Substitutions in a nanobody directed at a DUF6908 domain protein

Target, a DUF6908 domain-containing protein from Alphaproteobacteria: MLYETIYRKLDRLGAIAAIQSGKDYDKSHIGEPFMDLNMDVLERRADTIVIALSHYFQQNGDLCADPDMEIRIYPERAMAEALTFQQAIPPLYREVYPAPGKVVPELKRELNDFLNLWLNNCLRQGHRFTEAA

Starting nanobody (VHH): QVQLQESGGGLVQPGGSLRLSCTASESLSNIDRIGWYRQISGKERELVARIKLRVDITDYSDSVKGRFTITRDNTKNTVYLQMNSLKRGDTAVYYCNARAFTSGGIQHIWGQGTQVTVSS

Predicted complex (target, then binder):
């Protein structure tokens, strides 16, 4: 159950608790060589939440995504799914749902598989969001 | 660092139009996402429209699709929300929100809000 597994990893990361505490932003910092993990809450509805989960690095004074992914969370179903993928170098942007009622099926599989792996890496590195600011 | 200033709210009849402006205190080149949220009295703040500036992609909530248009003017560091075919249910405080890149990290900014009232 890929989408339930993604949700459980977000929960283990402390993201679900941070969202429920009302935070609109949180950061996990473990130190070099590991990038900070950022969470931004983009949208809250009665039945879904959308976040951006990201790593950023600096190049020539600019913050560059590596990557930045938007994720939809379904708390009542304990499920989550990838919506977008963005990176700065090389520039790349992908959407699973490019228009209302439309889906790119190969991309849905690819990005959710990547998200699942990426979350595993974050957990192994020791990333955790805090419950308090 | 980055500050947002909203304007253009007011009173309008149903079916009317308004144009909201959100001006950033710095160049839009340092902003990743900027958009409009609204808070209808007694409800939580909800997305209305958003631009992801680095990829030039816009998102709209279903309730405003086809009626509202978000645009930008980089020379004025300003984002606009053109609101057409306004309904009484669009009455809300409208907030501009941005996510900016700075040398100190990611900054999350809200404007103070502008009231839009749709009433005959």
């Amino acid at each position: 159950m890929l989408y339930e597994t993604i949700y459980r990893k977000l929960d283990r990361l402390g993201a679900i608790a941070a969202i429920q505490s009302g935070k609109d932003y949180d950061k996990s910092h473990i130190g070099e060589p590991f990038m900070d993990l950022n969470m931004d809450v983009l949208e809250r509805r009665a039945d879904t939440i959308v976040i951006a989960l990201s790593h950023y690095f600096q190049q020539n004074g600019d913050l560059c995504a590596d990557p930045d992914m938007e994720i939809r969370i379904y708390p009542e179903r304990a499920m989550a799914e990838a919506l977008t993928f963005q990176q700065a170098i090389p520039p790349l942007y992908r959407e699973v749902y490019p228009a209302p009622g439309k889906v790119v099926p190969e991309l849905k599989r690819e990005l959710n598989d990547f998200l699942n792996l990426w979350l595993n890496n974050c957990l192994r590195q020791g990333h955790r969001f805090t419950e308090a600011a | 660092q980055v500050q947002l200033q909203e304007s253009g709210g007011g009173l309008v009849q149903p079916g009317g139009s308004l144009r909201l402006s959100c001006t950033a205190s710095e160049s839009l080149s340092n902003i990743d996402r900027i958009g409009w949220y609204r808070q209808i009295s007694g409800k939580e703040r909800e997305l209305v429209a958003r631009i992801k500036l680095r990829v030039d992609i816009t998102d709209y909530s279903d309730s405003v699709k086809g009626r509202f248009t978000i645009t930008r003017d980089n020379t004025k560091n300003t984002v606009y929300l053109q609101m057409n075919s306004l309904k009484r249910g669009d009455t809300a405080v409208y907030y501009c929100n941005a996510r900016a890149f700075t040398s100190g990290g990611i900054q999350h900014i809200w404007g103070q809000g502008t009231q839009v009232t749709v009433s005959s």

The site lay on target strands bearing the acidic D40, D68 and E70 and the aromatic or aliphatic Y25, L42, Y56, L63 and Y93. All complexes were modelled, and the binding outcomes drawn from them are predictions rather than measurements. Numbering is sequential along each chain, and residues belong to the binder unless assigned to the target. Each mutant was compared with the reference, the best design up to that point.

1. R33I, R50S and G105N were combined. R33 had formed salt bridges with target D68 and E70, R50 had grazed target L42 and E70, and G105 had brushed target L63. As a result of these substitutions, predicted affinity was lost. No reliable binding pose emerged, possibly because removing both arginines left the target's acids without partners.

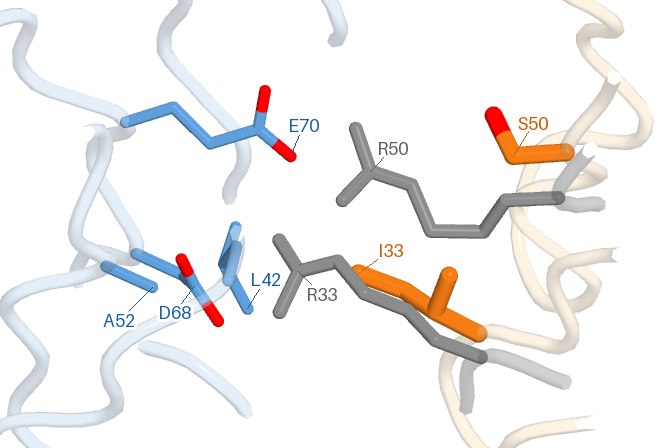
R33I and R50S near target L42, D68 and E70, with old side chains gray, new ones orange and target residues blue. In every panel, a dashed line is a polar contact in that particular model; a bond that most other predictions lack is treated as absent in the text.

2. R99L and H108F altered CDR3. R99 had paired with target D40 and D68 and hydrogen-bonded to target Y56, while H108 had rested on target Y25 and hydrogen-bonded to target D40. The pair was judged a loss for predicted binding. The binder could not be placed with confidence, plausibly because hydrophobic side chains cannot supply those polar bonds.

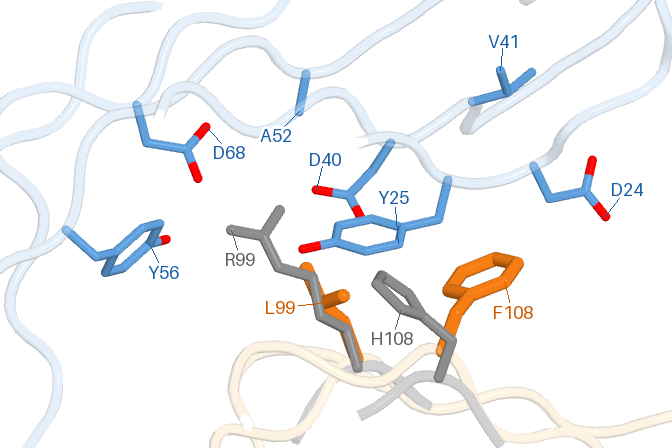
R99L and H108F, laid onto the reference pose, near target Y25, D40, Y56 and D68.

3. F101L and G104S changed a ring lying against target Y56 and L63 and a glycine without a steady partner. Predicted affinity went sharply up, and this mutant became the reference. L101 kept the same partners, and S104 made a backbone hydrogen bond to target K27. V55 gained target Q86, I106 traded target Y56 for Y25, and D59 approached the like-charged target E95. Hydrogen bonds from Y37 to the target L42 backbone and from R99 to target Y56 disappeared. The loop may have seated better, although neither substitution was tested alone.

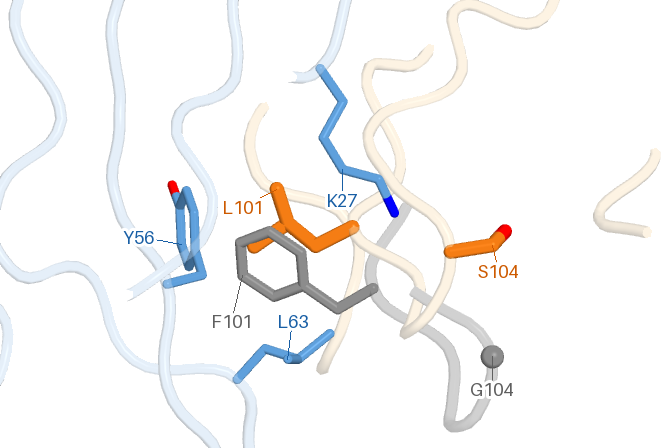
F101L and G104S with target K27, Y56 and L63.

4. A100I and I106V replaced an alanine lacking steady contact and an isoleucine packed against target Y25, N38 and D40. The predicted effect on affinity was beneficial, and both were carried forward. I100 still had no steady partner, V106 retained target N38 and D40, and Y37 regained its bond to target L42. The β-branched I100 might have stiffened CDR3, but its contribution was not isolated.

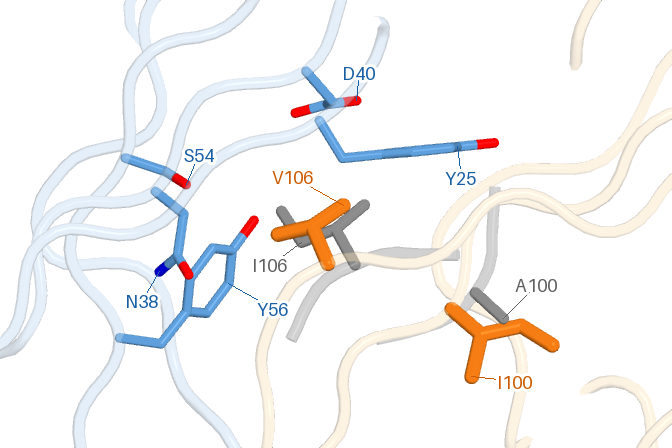
I106V and A100I with target Y25, N38, D40 and Y56.

5. D32Y and R33K altered CDR1, where D32 had sat near the like-charged target D68 and R33 had bridged target D68 and E70. With this pair included, the binder was expected to underperform the reference by a wide margin. No dependable pose remained. Lysine preserves the charge but may not span two carboxylates as arginine can, and tyrosine may have crowded the site.

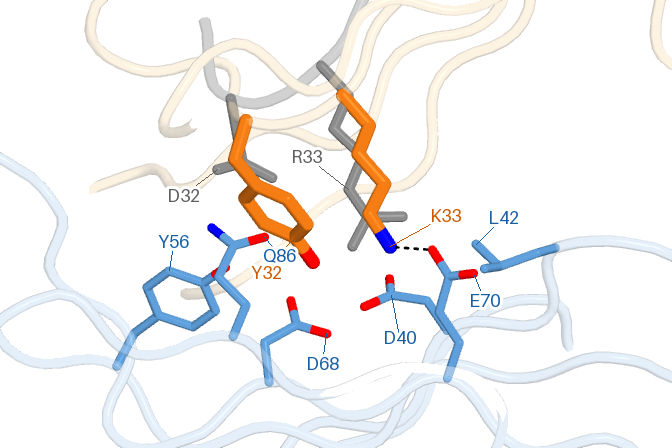
R33K and D32Y with target Y56, D68 and E70.

6. R50N and L101H replaced an arginine that by then formed a salt bridge with target E70 and the leucine against target Y56 and L63. In terms of predicted binding, this was a large step backward. The complex became uncertain, perhaps because asparagine lacks the charge and histidine is too polar for that hydrophobic patch.

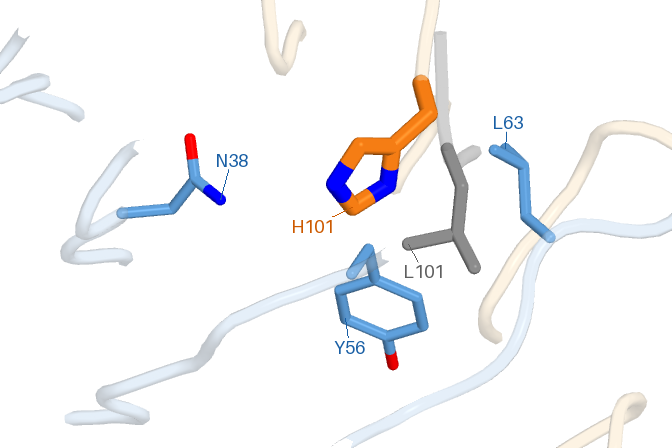
L101H with target N38, Y56 and L63.

7. L101F and H108V changed the residue against target Y56 and L63 and the histidine hydrogen-bonded to target D40. As a result, much predicted affinity was lost, and no clear pose was found. Because F101 had supported a defined interface in the starting design, losing the histidine's bond may have mattered here.

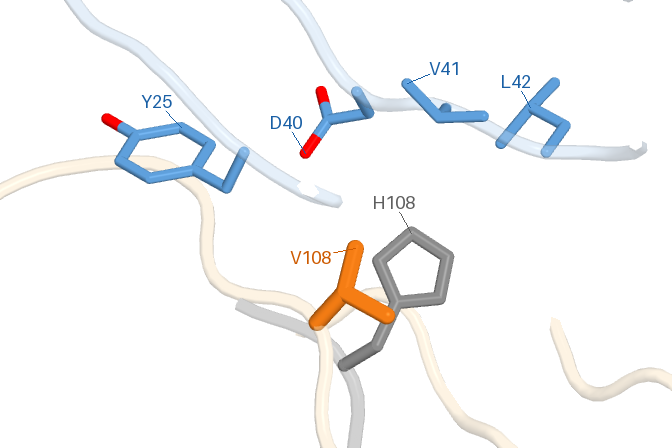
H108V with target Y25, D40 and L42.

8. I57M, R99Q and Q107I came together. I57 had lain against target Y93, R99 had bridged target D40 and D68, and Q107 had lacked a steady partner. The set was judged a heavy loss for predicted binding. Its placement was unresolved, plausibly because glutamine, although polar, cannot form salt bridges.

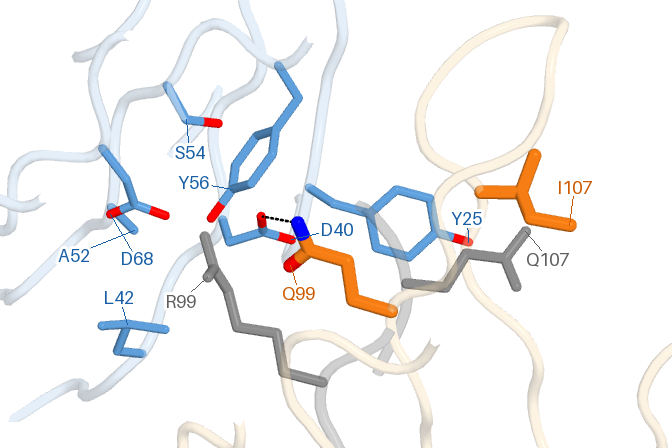
R99Q and Q107I with target Y25, D40, Y56 and D68.

9. R54D and R99L replaced one arginine that skimmed target L63 and Q86 and another paired with target D40 and D68. Computed affinity went sharply down. The mutant had no convincing pose, consistent with an acidic site disfavoring both lost positive charge and an added carboxylate.

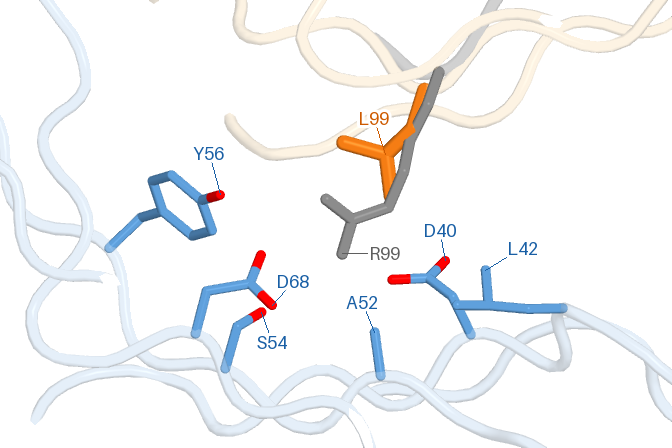
R99L with target D40, Y56 and D68.

10. D32R, R99H and G105P changed the acid near target D68, the arginine bridging target D40 and D68, and a glycine grazing target K27 and N38. The predicted effect on affinity was strongly detrimental, and new contacts could not be assigned. Histidine, shorter and mostly neutral, probably replaced arginine poorly, and proline may have distorted the loop.

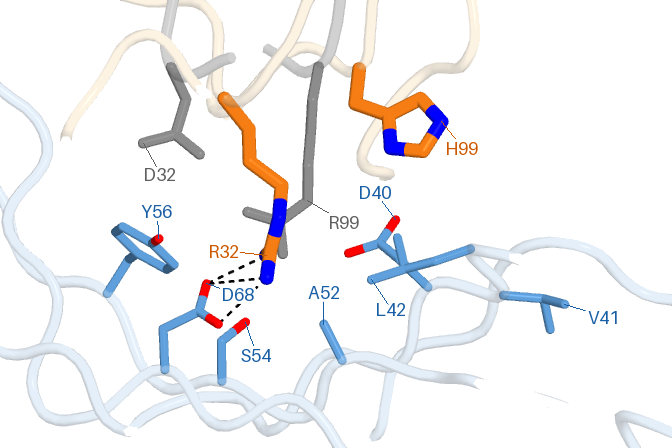
D32R and R99H with target D40, Y56 and D68.

11. L101G and V106I altered the residues resting on target Y56 and L63 and on target N38 and D40, respectively. With both included, the binder was expected to fall far short of the reference. I106 added target Y25 and Y56, but G101 scarcely reached target L63, and Y37 lost its bond to target L42. Since earlier references had accommodated I106, losing the leucine's packing was the likelier cause.

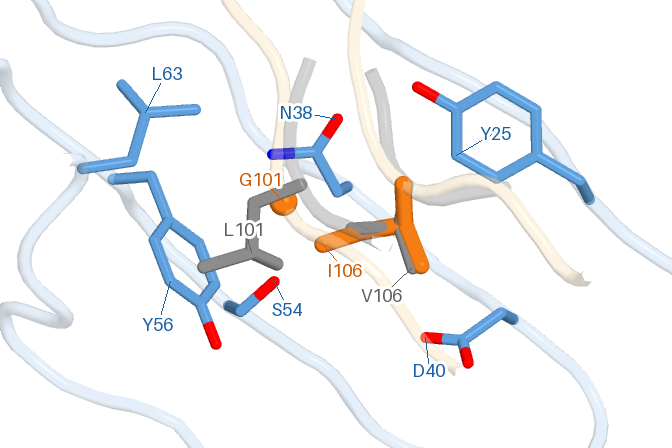
V106I and L101G with target Y25, N38, D40, Y56 and L63.

12. D32F and V106R replaced the acid beside target D68 and the valine against target N38 and D40. In terms of modelled binding, this was a major setback. No trustworthy pose was obtained. Either larger side chain may have lacked room, even though the charge changes appeared to suit an acidic surface.

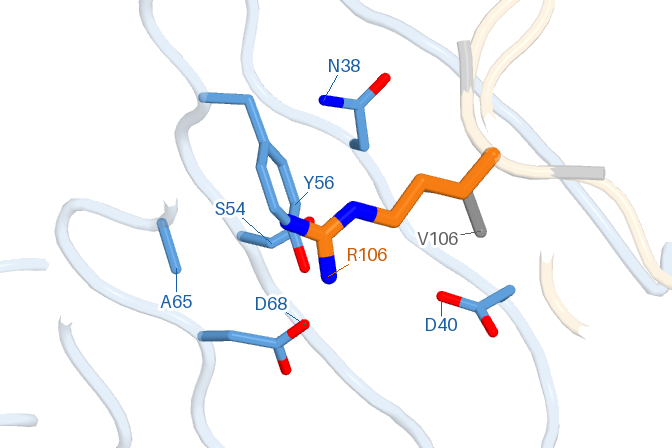
V106R, laid onto the reference pose, near target N38, D40, Y56 and D68.

13. S103L, Q107K and H108I were combined. S103 had lightly touched target K27 and L63, Q107 had made no steady contact, and H108 had hydrogen-bonded to target D40. As a result of the substitutions, predicted affinity fell steeply. The pose was undefined, as with the earlier hydrophobic replacements of H108, suggesting that its polar bond mattered.

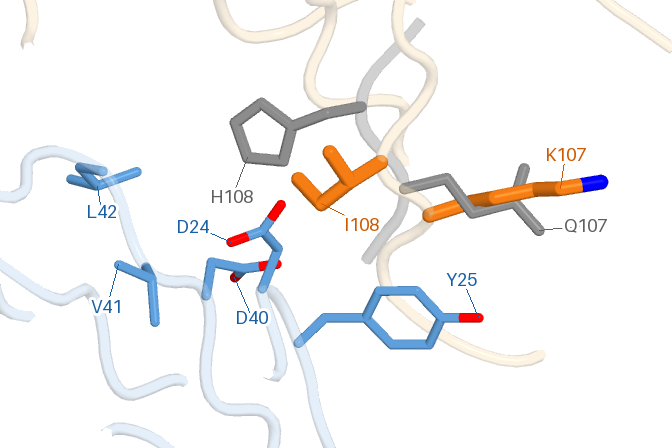
H108I and Q107K with target D24, Y25 and D40.

14. L53F, R54K and V106I changed a leucine without steady contact, an arginine skimming target L63 and Q86, and the valine on target N38 and D40. The set was judged a gain for predicted binding and became the reference. F53 and K54 made no new contacts, I106 added target Y25, and D32 no longer lay close to target D68. Broader packing and reduced repulsion may have helped, although the opposite change at 106 had also accompanied a gain in mutant 4.

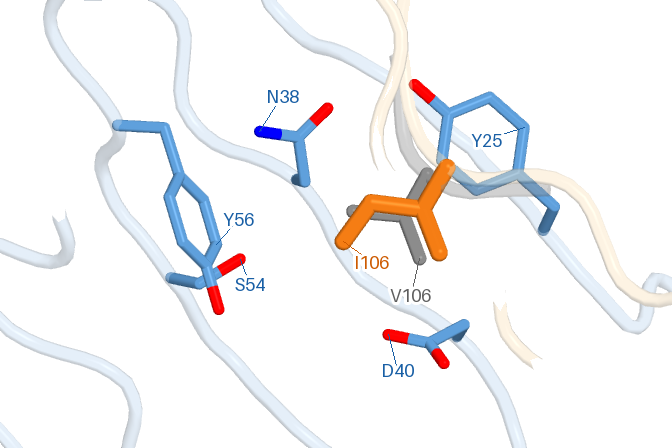
V106I with target Y25, N38 and D40.

15. D32G and R50G removed one side chain that now grazed target Y56 and another that formed a salt bridge with target E70. Predicted affinity went far down, leaving no reliable pose. The missing charge pair, or the backbone flexibility that glycine brings, could have been responsible.

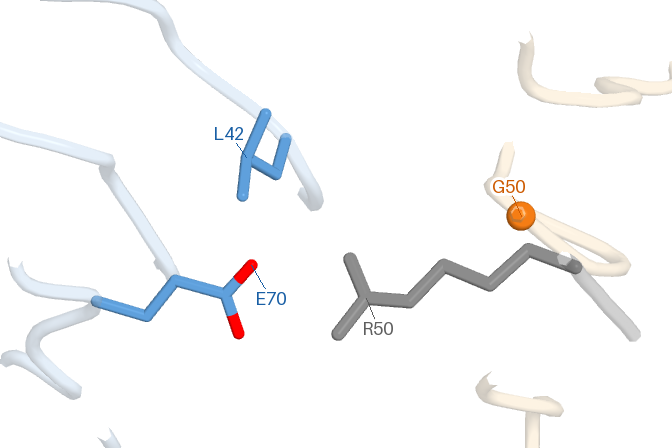
R50G with target L42 and E70.

16. K54R and S104G reverted a lysine in slight contact with target L63 and Q86 and a serine with a backbone hydrogen bond to target K27. Essentially no effect on affinity was expected, and the reference was kept. R54 hydrogen-bonded to the target L63 backbone, and G104 preserved the bond to target K27, which apparently did not require a serine side chain.

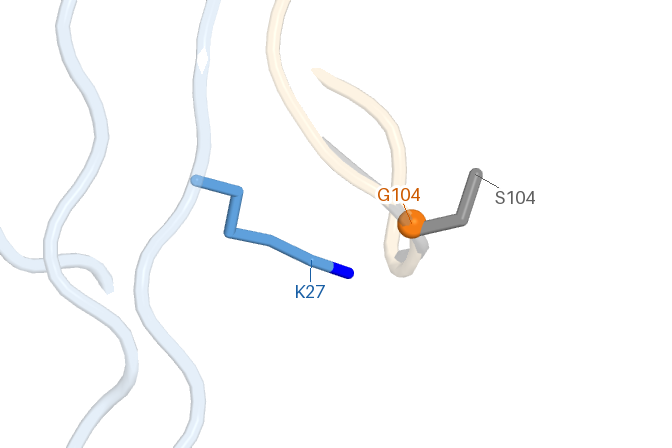
S104G with target K27.

17. K54G, I57L and I106F changed the lysine near target L63 and Q86, the isoleucine on target Y93, and the isoleucine on target Y25, N38 and D40. With these included, the binder was predicted to underperform the reference. The pose shifted, with F106 leaving target Y25 and adding target Y56 and L63. S103 gained a backbone bond to target K27 and Q107 met target Y25, but D32 again neared target D68. The bonds of Y37, L47 and R50 to target L42, E43 and E70, respectively, were lost. The bulky ring may have displaced the binder, although its effect was not isolated.

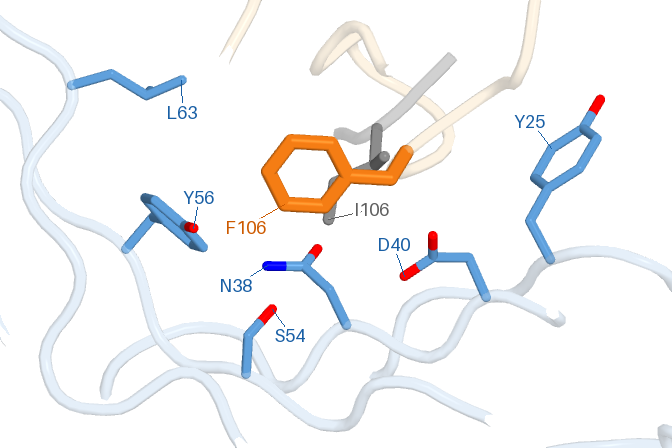
I106F with target Y25, N38, D40, Y56 and L63.

Mutant 14 was the best design overall and was predicted to bind far better than the start. It carried L53F, R54K, A100I, F101L and G104S, with position 106 back at isoleucine.

Final nanobody: QVQLQESGGGLVQPGGSLRLSCTASESLSNIDRIGWYRQISGKERELVARIKFKVDITDYSDSVKGRFTITRDNTKNTVYLQMNSLKRGDTAVYYCNARILTSSGIQHIWGQGTQVTVSS

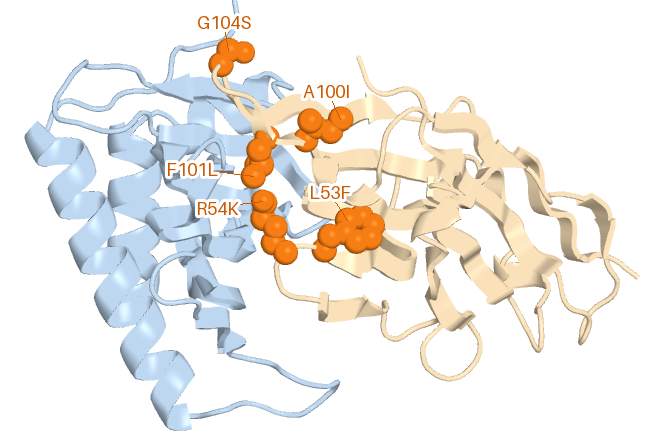
The final complex, with the target pale blue, the binder pale orange and side chains differing from the start as orange spheres.

The predictions favored a binder that met the target's acids with R33 (target D68 and E70), R50 and K52 (target E70), R99 (target D40 and D68) and a hydrogen-bonding H108 (target D40). Around these they favored medium-sized aliphatic side chains: leucine at 101 against target Y56 and L63, isoleucine or valine at 106 against target N38 and D40, and V55 and I57 against target Y93. Position 54 accepted lysine or arginine, and 104 serine or glycine. They disfavored replacing R33, R50, R99 or H108, placing glycine or histidine at 101, and placing arginine or phenylalanine at 106. No mutant that replaced D32 improved, despite the acidic surroundings. Because every mutant combined substitutions, these preferences at individual positions remain inferences.